# Exploring a minibinder for a Longispora anti-anti-sigma factor

Our starting design is an 89-residue helical minibinder, and its target is an anti-anti-sigma factor from Longispora, possibly a single domain of it.

Target sequence: MLRLVDGGERVTLVGRLDGQTVAGIREQLHAALAEGHGPLVVELSAVDIIDAAGLGMLVAAQQKAVRAGRRIVLRGTPARFARLLRATRLDRVLPDERALLAA

Starting design: SEEDEGLTDDEYLVRILEEYAKGNKKYKEIFEIIETIIEILKSDDKKERKKLLRKLRRKLKEAKKQNKPEYEDTLAFFDSLFNFLAEDN

This is the structural model for those sequences.
Amino acid sequence: MLRLVDGGERVTLVGRLDGQTVAGIREQLHAALAEGHGPLVVELSAVDIIDAAGLGMLVAAQQKAVRAGRRIVLRGTPARFARLLRATRLDRVLPDERALLAA
Amino acid sequence: SEEDEGLTDDEYLVRILEEYAKGNKKYKEIFEIIETIIEILKSDDKKERKKLLRKLRRKLKEAKKQNKPEYEDTLAFFDSLFNFLAEDN
């Protein structure tokens, strides 16, 4: 499995972000947060399932990122999941990279 | 889908939560939390909504006391929803 180590600045997720995968993904996010600096970009374009456990894990990871002086931003969020983030107001907690760059 | 595009964000969230509840019937605490959130999203009455928010807070506390690791991330999501819903009153 090729996992690009971009100095802890990007993590690419593929397939499921749900109760079955959150433990492994959390470990990857925490390792990236400890290694890198600045925003941690989480790429979602290849994710096809997200559930409440997945979203909750991202919220908790954002809290850890902020405590470490970093932040998580989302890239490539599929339209259906962008709708879900807006409907749950999680787009306020997990900003899209493009919205951050436009600021 | 096109039908989803005609829904308000609250209506869309209800639909998603109804599907999620179907997959979580065997997790009684999670199912009950989902059903309470759906009731809040469908409520137009401010007093009923306040009662339901108190009920939701209690159910979240009860689920957390069970200390089940498999609930932890899901409950973090529902805490975020509770905070959003409580802001709306």

The binder sits against a mostly helical site. Near its N-terminus, the backbones of Asp4, Leu7 and Thr8 hydrogen-bond to target Arg83. On binder helix 2, Asp9 forms salt bridges with target Arg83 and Arg86, while Tyr12, Leu13 and Tyr20 pack alongside. On helix 5, Asp73 pairs with target Arg26, and Ala76, Phe77, Leu81 and Phe84 lie against the surface.

All structures and binding effects here come from computation, not experiment. Each variant is built on, and compared with, the best design so far, called the working design.

## 1. D4K and F84Y

Do D4K and F84Y cost us any binding?

Prediction: Yes, binding drops. Lys4 loses the backbone hydrogen bond to target Arg83, perhaps because a positive side chain is unwelcome near arginine. Tyr84 rests on target Arg89 as Phe84 did. Added contacts from binder Tyr20 and Phe78 to target Asp51 and Ala52, respectively, do not rescue the variant.

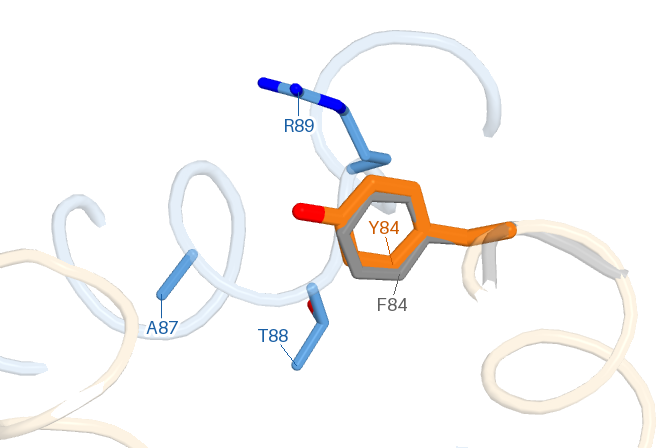
F84Y near target Ala87, Thr88 and Arg89, with the old side chain gray, the new one orange and target residues blue. These views use one predicted model apiece and draw its polar contacts as dashes; the discussion ignores those that don't recur across predictions.

## 2. L7F and Y20L

After L7F and Y20L, how well does the design bind?

Prediction: Probably far less well. Phe7 keeps the loop's backbone hydrogen bond to target Arg83, and Leu20 still meets target Ala52. With the same partners before and after, the contacts leave this drop unexplained.

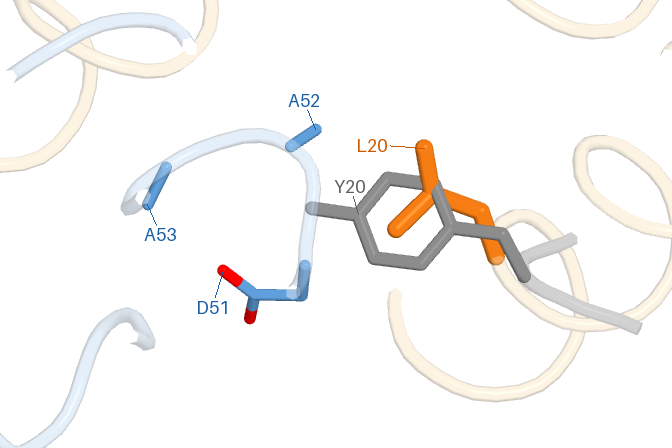
Y20L beside target Asp51, Ala52 and Ala53.

## 3. L13F and F84Y

Do L13F and F84Y tend to improve or spoil binding?

Prediction: They tend to spoil it badly. Phe13 keeps leucine's partners, target Ala87 and Thr88, while Tyr84 extends from target Arg89 to Arg92 and Val93. Nothing in these contacts accounts for the loss, though a rigid ring may fit position 13 poorly.

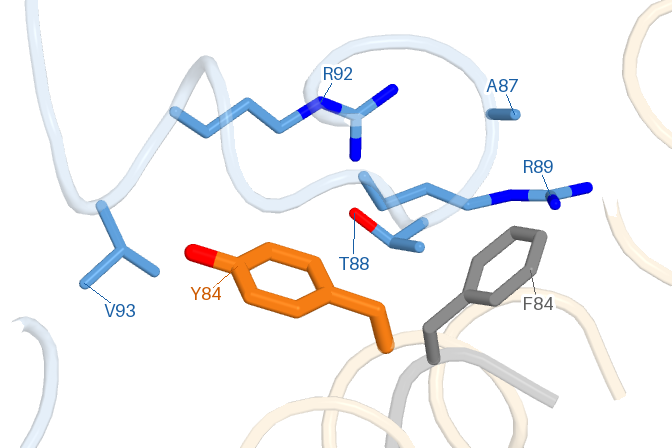
F84Y with target Thr88, Arg89, Arg92 and Val93.

## 4. Y12Q and F77L

What is the binding outcome of Y12Q and F77L?

Prediction: Severely impaired binding. Tyr12 hydrogen-bonded to the backbone of target Arg80 and packed against Arg83 and Leu84; Gln12 meets only Ala87. Leu77 keeps target Ala52 and Leu90 but lets go of Leu55 and Thr88.

Binder Asp4, Thr8 and Asp9 also lose their bonds to target Arg83, while small contacts appear elsewhere. Removing both aromatic rings seems to shift the whole interface.

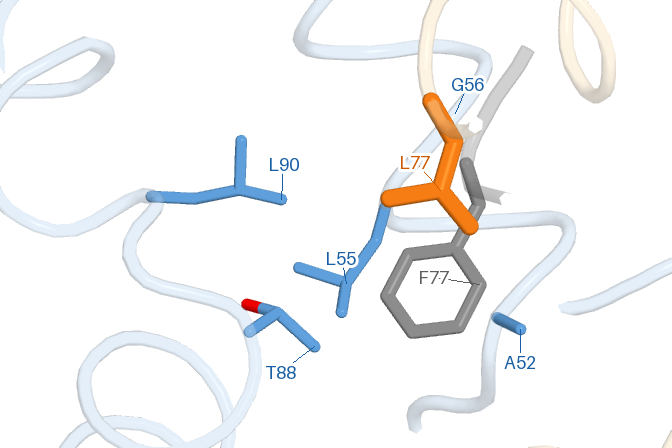
F77L among target Ala52, Leu55, Thr88 and Leu90.

## 5. D4E and A76V

Is the variant with D4E and A76V an improvement over the working design?

Prediction: Yes, an improvement. Glu4 preserves both the negative charge and the backbone hydrogen bond to target Arg83. Ala76 touched only target Gly56, whereas Val76 also reaches Val59, and binder Tyr20 picks up target Asp51.

Glycine leaves room on a helix surface, which valine's extra methyl groups plausibly fill, although the substitutions are not tested separately. Both carry forward into the working design.

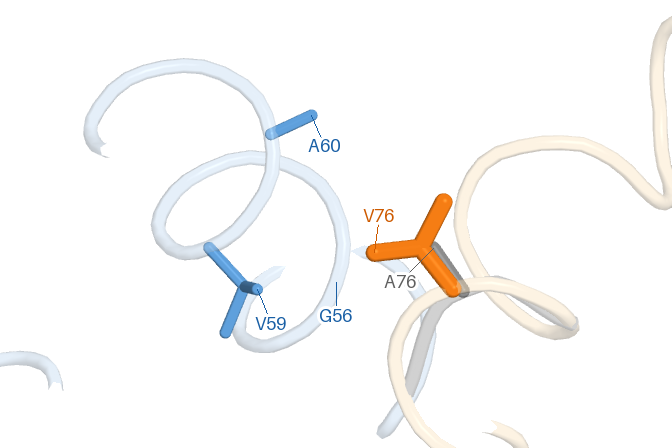
A76V facing target Gly56, Val59 and Ala60.

## 6. V76A and F77H

Is there a binding cost to V76A and F77H?

Prediction: Yes, a large one, with no reliable model of the complex. Val76 covered target Gly56 and Val59, and Phe77 nestled among Ala52, Leu55, Thr88 and Leu90. The starting design accommodated Ala76, so suspicion falls on histidine, a polar ring in a largely nonpolar pocket.

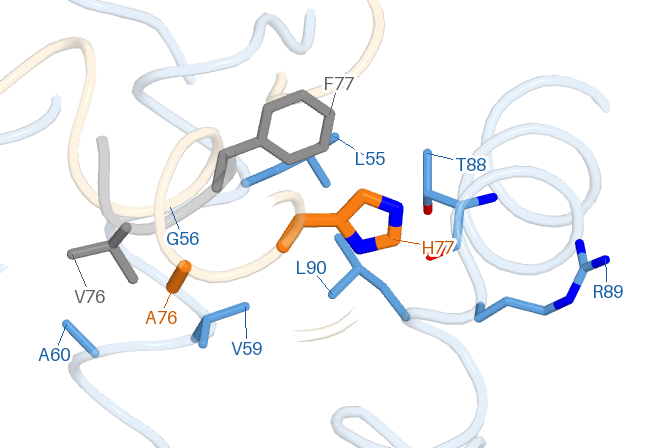
V76A and F77H laid onto the earlier design's pose, near target Leu55, Val59, Thr88 and Leu90.

## 7. S80Y and F84W

With S80Y and F84W, how well does the design bind?

Prediction: Probably about as well as before. Ser80 only grazed target Val59 and Leu90, while Tyr80 packs against Leu90 and Val93. Trp84 keeps phenylalanine's contacts with target Thr88 and Arg89 and adds a hydrogen bond to the Thr88 backbone. There seems to be room for large rings here, but no net reward, so the working design stays.

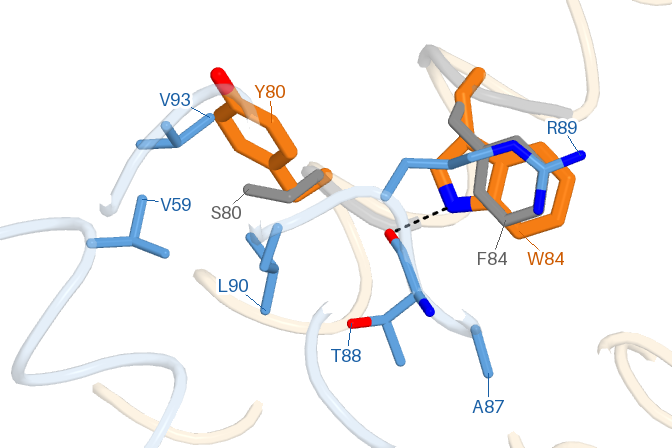
S80Y and F84W beside target Thr88, Arg89, Leu90 and Val93.

## 8. V14A and D88E

Are V14A and D88E likely to help or harm binding?

Prediction: They tend to help. Position 14 makes no lasting target contact with either side chain. Asp88 scarcely reached target Arg89, but Glu88, one methylene longer, forms salt bridges with Arg89 and Arg92. Binder Asp10 now pairs with target Arg89 too.

In exchange, binder Tyr12 and Ile16 leave target Leu84, and binder Tyr20 leaves target Asp51. The new charge pairs are the likeliest source of the gain, though V14A could act indirectly. Both substitutions join the working design.

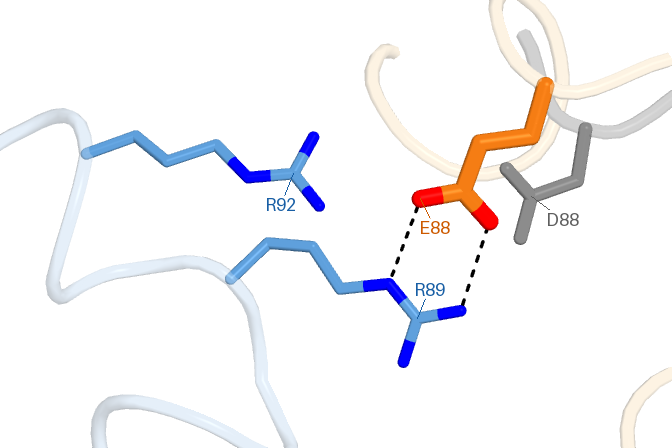
D88E with target Arg89 and Arg92.

## 9. Y12E and D73V

How would we characterise binding with Y12E and D73V?

Prediction: Greatly impaired, and the binder's placement becomes uncertain. Tyr12 lay against target Arg83, while Asp73 paired with target Arg26 and touched Ala53 and Met57. Glutamate lacks tyrosine's flat face and valine cannot form a salt bridge, so either could be responsible.

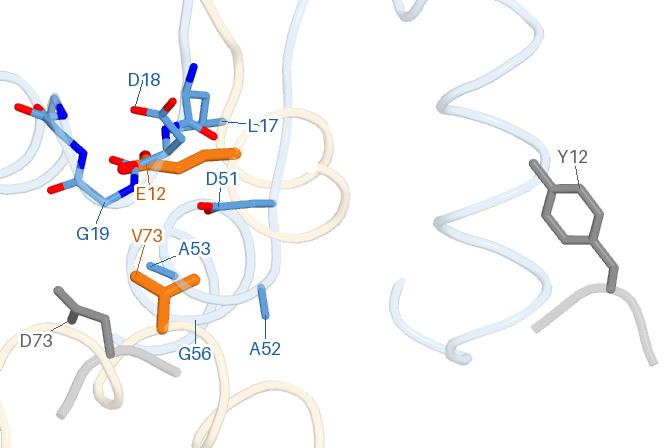
D73V and Y12E laid onto the earlier design's pose, with target residues including Asp51, Ala52 and Ala53.

## 10. D9L and D73M

Do D9L and D73M improve on the working design?

Prediction: No, they are a big step backward, leaving no dependable binding arrangement. Asp9 paired with target Arg83 and Arg86, and Asp73 with target Arg26. Nonpolar replacements would leave those arginines without their acidic partners on both binder helices at once.

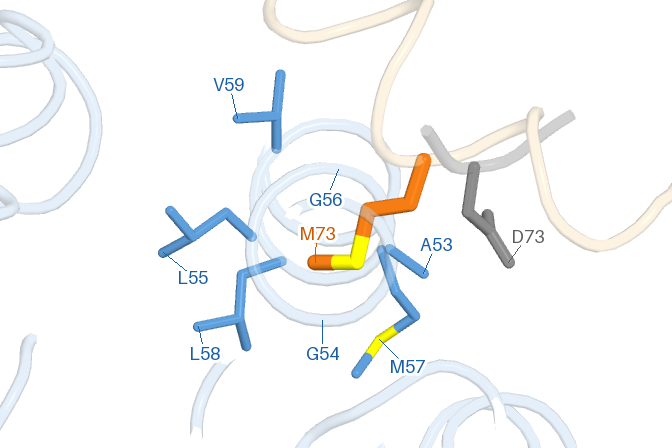
D73M laid onto the earlier design's pose, by target Ala53, Gly56 and Met57.

## 11. D73P and L81E

Do we give up any binding with D73P and L81E?

Prediction: Yes, a great deal, and the complex cannot be modelled with confidence. Proline removes the charge that met target Arg26 and may disturb binder helix 5. Glu81 brings a charge to where leucine packed against target Thr88, which could also be costly.

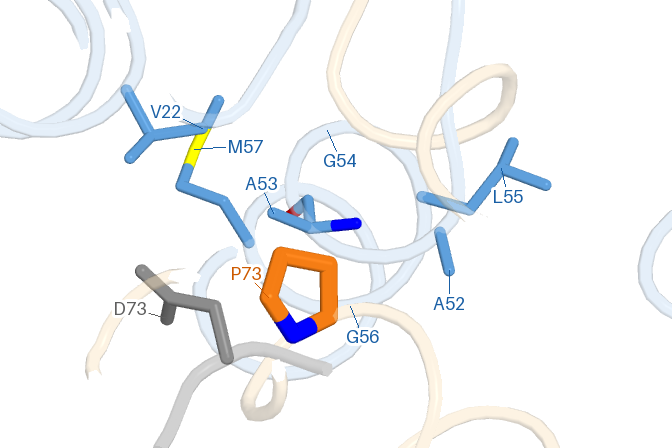
D73P laid onto the earlier design's pose, near target Val22, Ala53 and Met57.

## 12. D10L and F77I

Where do D10L and F77I leave binding?

Prediction: Probably much weaker, with no trustworthy placement on the target. Leu10 cannot keep aspartate's salt bridge to target Arg89. Ile77 remains hydrophobic, but its short, branched shape may not span the pocket between target Leu55 and Thr88 as phenylalanine does.

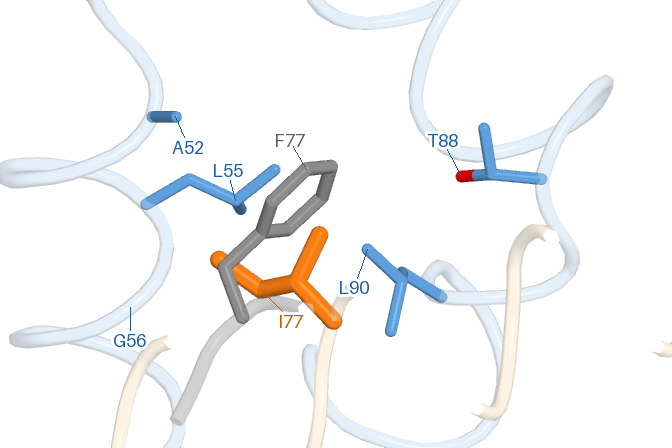
F77I among target Ala52, Leu55, Thr88 and Leu90.

## 13. D9Y and V76Y

Does binding tend to gain or suffer from D9Y and V76Y?

Prediction: It tends to suffer heavily, and no convincing complex emerges. Tyr9 removes the charge facing target Arg83 and Arg86. Tyr76 may be too bulky for the space over target Gly56 and Val59, where alanine and valine both fit.

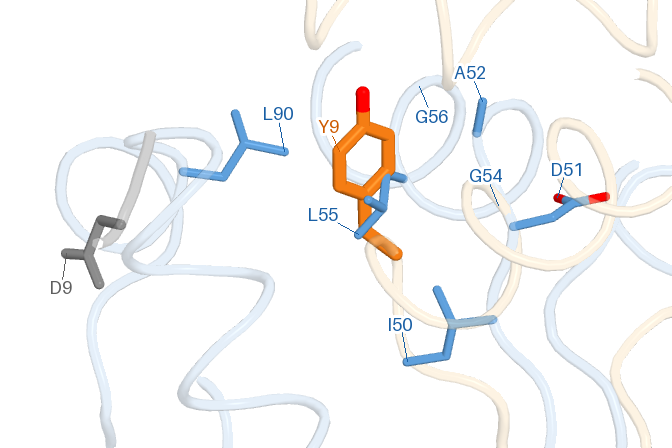
D9Y laid onto the earlier design's pose, with target residues including Asp51, Ala52 and Leu55.

## 14. T8V and F77L

What happens to binding with T8V and F77L?

Prediction: Sharply impaired binding, with the binder's position unresolved. Thr8 only brushed target Arg83, though its hydroxyl could help shape the binder's loop. F77L fares badly with a second, different partner substitution, which suggests that leucine underfills the pocket around target Leu55 and Thr88.

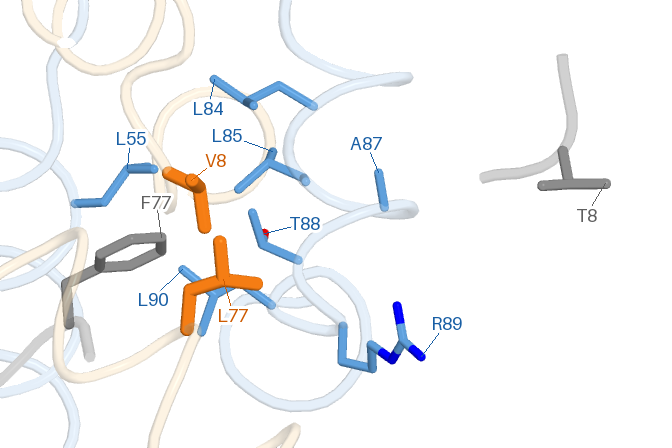
F77L and T8V laid onto the earlier design's pose, near target Leu55, Thr88 and Leu90.

## 15. E5Q and L7V

Does the variant with E5Q and L7V outdo the working design?

Prediction: No, it is on par, and is not carried forward. Gln5 gives up only a marginal contact with target Arg83. Val7 keeps the hydrogen bond to that arginine, as a backbone interaction can survive a change of side chain.

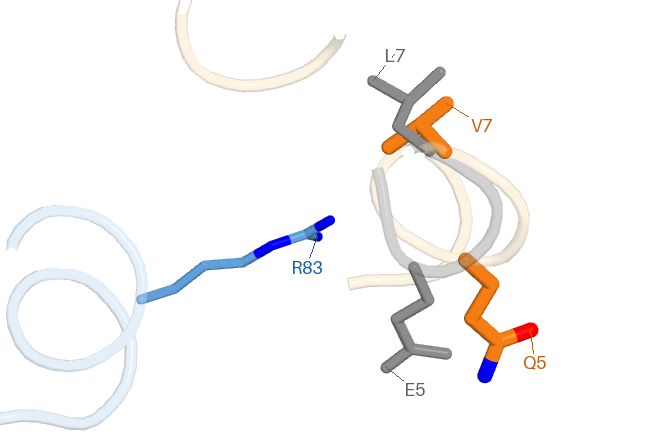
L7V and E5Q beside target Arg83.

## 16. V76P and L85V

Do V76P and L85V come at a price in binding?

Prediction: Yes, a steep one, with no credible docked structure. Val76 sat against target Gly56 and Val59, while Leu85 hardly met target Arg89. Proline lacks the backbone NH that a helix relies on, so distortion of binder helix 5 is a plausible cause, though L85V may contribute.

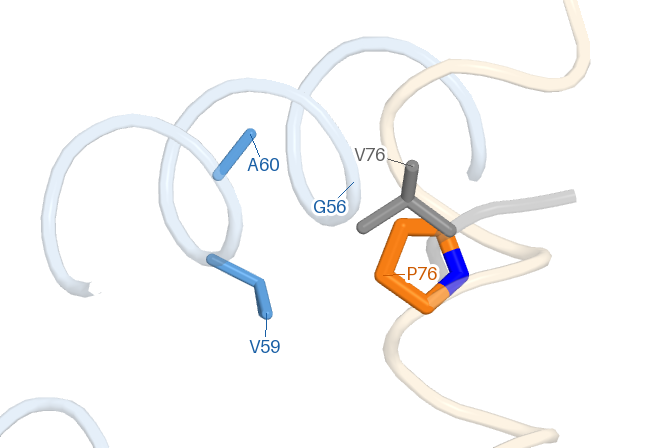
V76P laid onto the earlier design's pose, opposite target Gly56, Val59 and Ala60.

## 17. D9W and D73I

How well does the design bind once it has D9W and D73I?

Prediction: Probably far less well, and where it sits is unclear. Neither tryptophan nor isoleucine can replace the aspartates' salt bridges to target Arg83, Arg86 and Arg26. As with D9L and D73M, nonpolar bulk seems a poor substitute for charge.

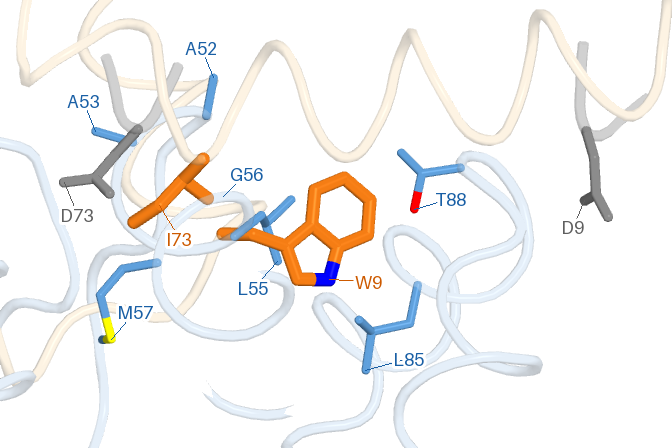
D9W and D73I laid onto the earlier design's pose, with target residues including Ala53, Met57 and Thr88.

## 18. E5W and T74L

Do E5W and T74L tend to strengthen or weaken binding?

Prediction: They seem to do neither, so the working design stays. Trp5 finds no stable partner where glutamate skimmed target Arg83. Leu74 settles against target Ala52 and Ala53, which threonine only just reached, but the extra packing brings no evident net benefit.

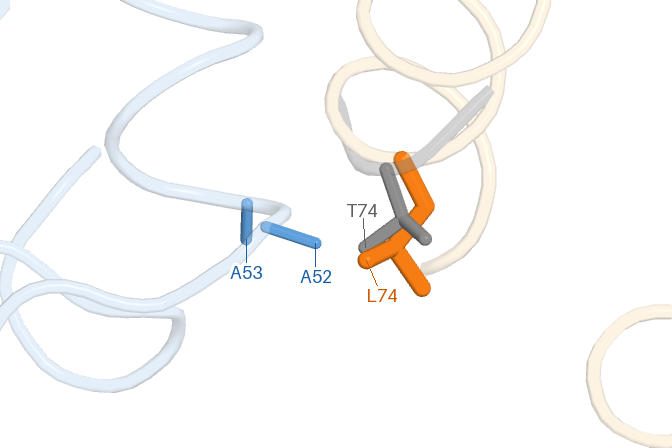
T74L beside target Ala52 and Ala53.

## What this target wants from a binder

The best design is variant 8, carrying D4E, V14A, A76V and D88E. Its interface is modelled with confidence, and it is predicted to bind far better than the starting design.

Final design: SEEEEGLTDDEYLARILEEYAKGNKKYKEIFEIIETIIEILKSDDKKERKKLLRKLRRKLKEAKKQNKPEYEDTLVFFDSLFNFLAEEN

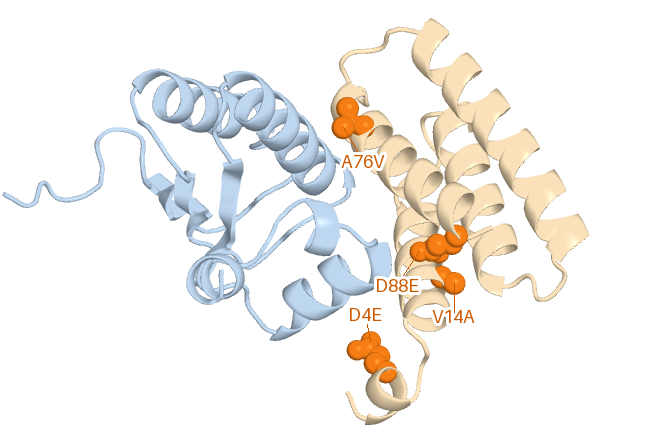
The final complex, with the target pale blue, the binder pale orange and side chains that differ from the start as orange spheres.

Because substitutions come in pairs, lessons about single positions are inferences. The predictions favor a nonpolar core on binder helix 5, with phenylalanine at 77 among target Ala52, Leu55, Thr88 and Leu90, and compact valine at 76 over target Gly56 and Val59. Binder Leu13 and Leu81 add packing against target Thr88, and Tyr12, Tyr20 and Phe84 supply aromatic surfaces nearby.

Around that core, they favor acids facing the target's arginines: Asp9 for Arg83 and Arg86, Asp73 for Arg26, Asp10 for Arg89, and the longer Glu88 for Arg89 and Arg92. The backbones of binder Glu4 and Leu7 also hold target Arg83.

Positions 5, 74 and 80 look tolerant, though added bulk there brings no predicted gain. The predictions argue against trading the interface acids for uncharged residues, putting lysine at 4 or a charge at 81, placing proline in helix 5, crowding position 76, or replacing Phe77 with a smaller or more polar side chain.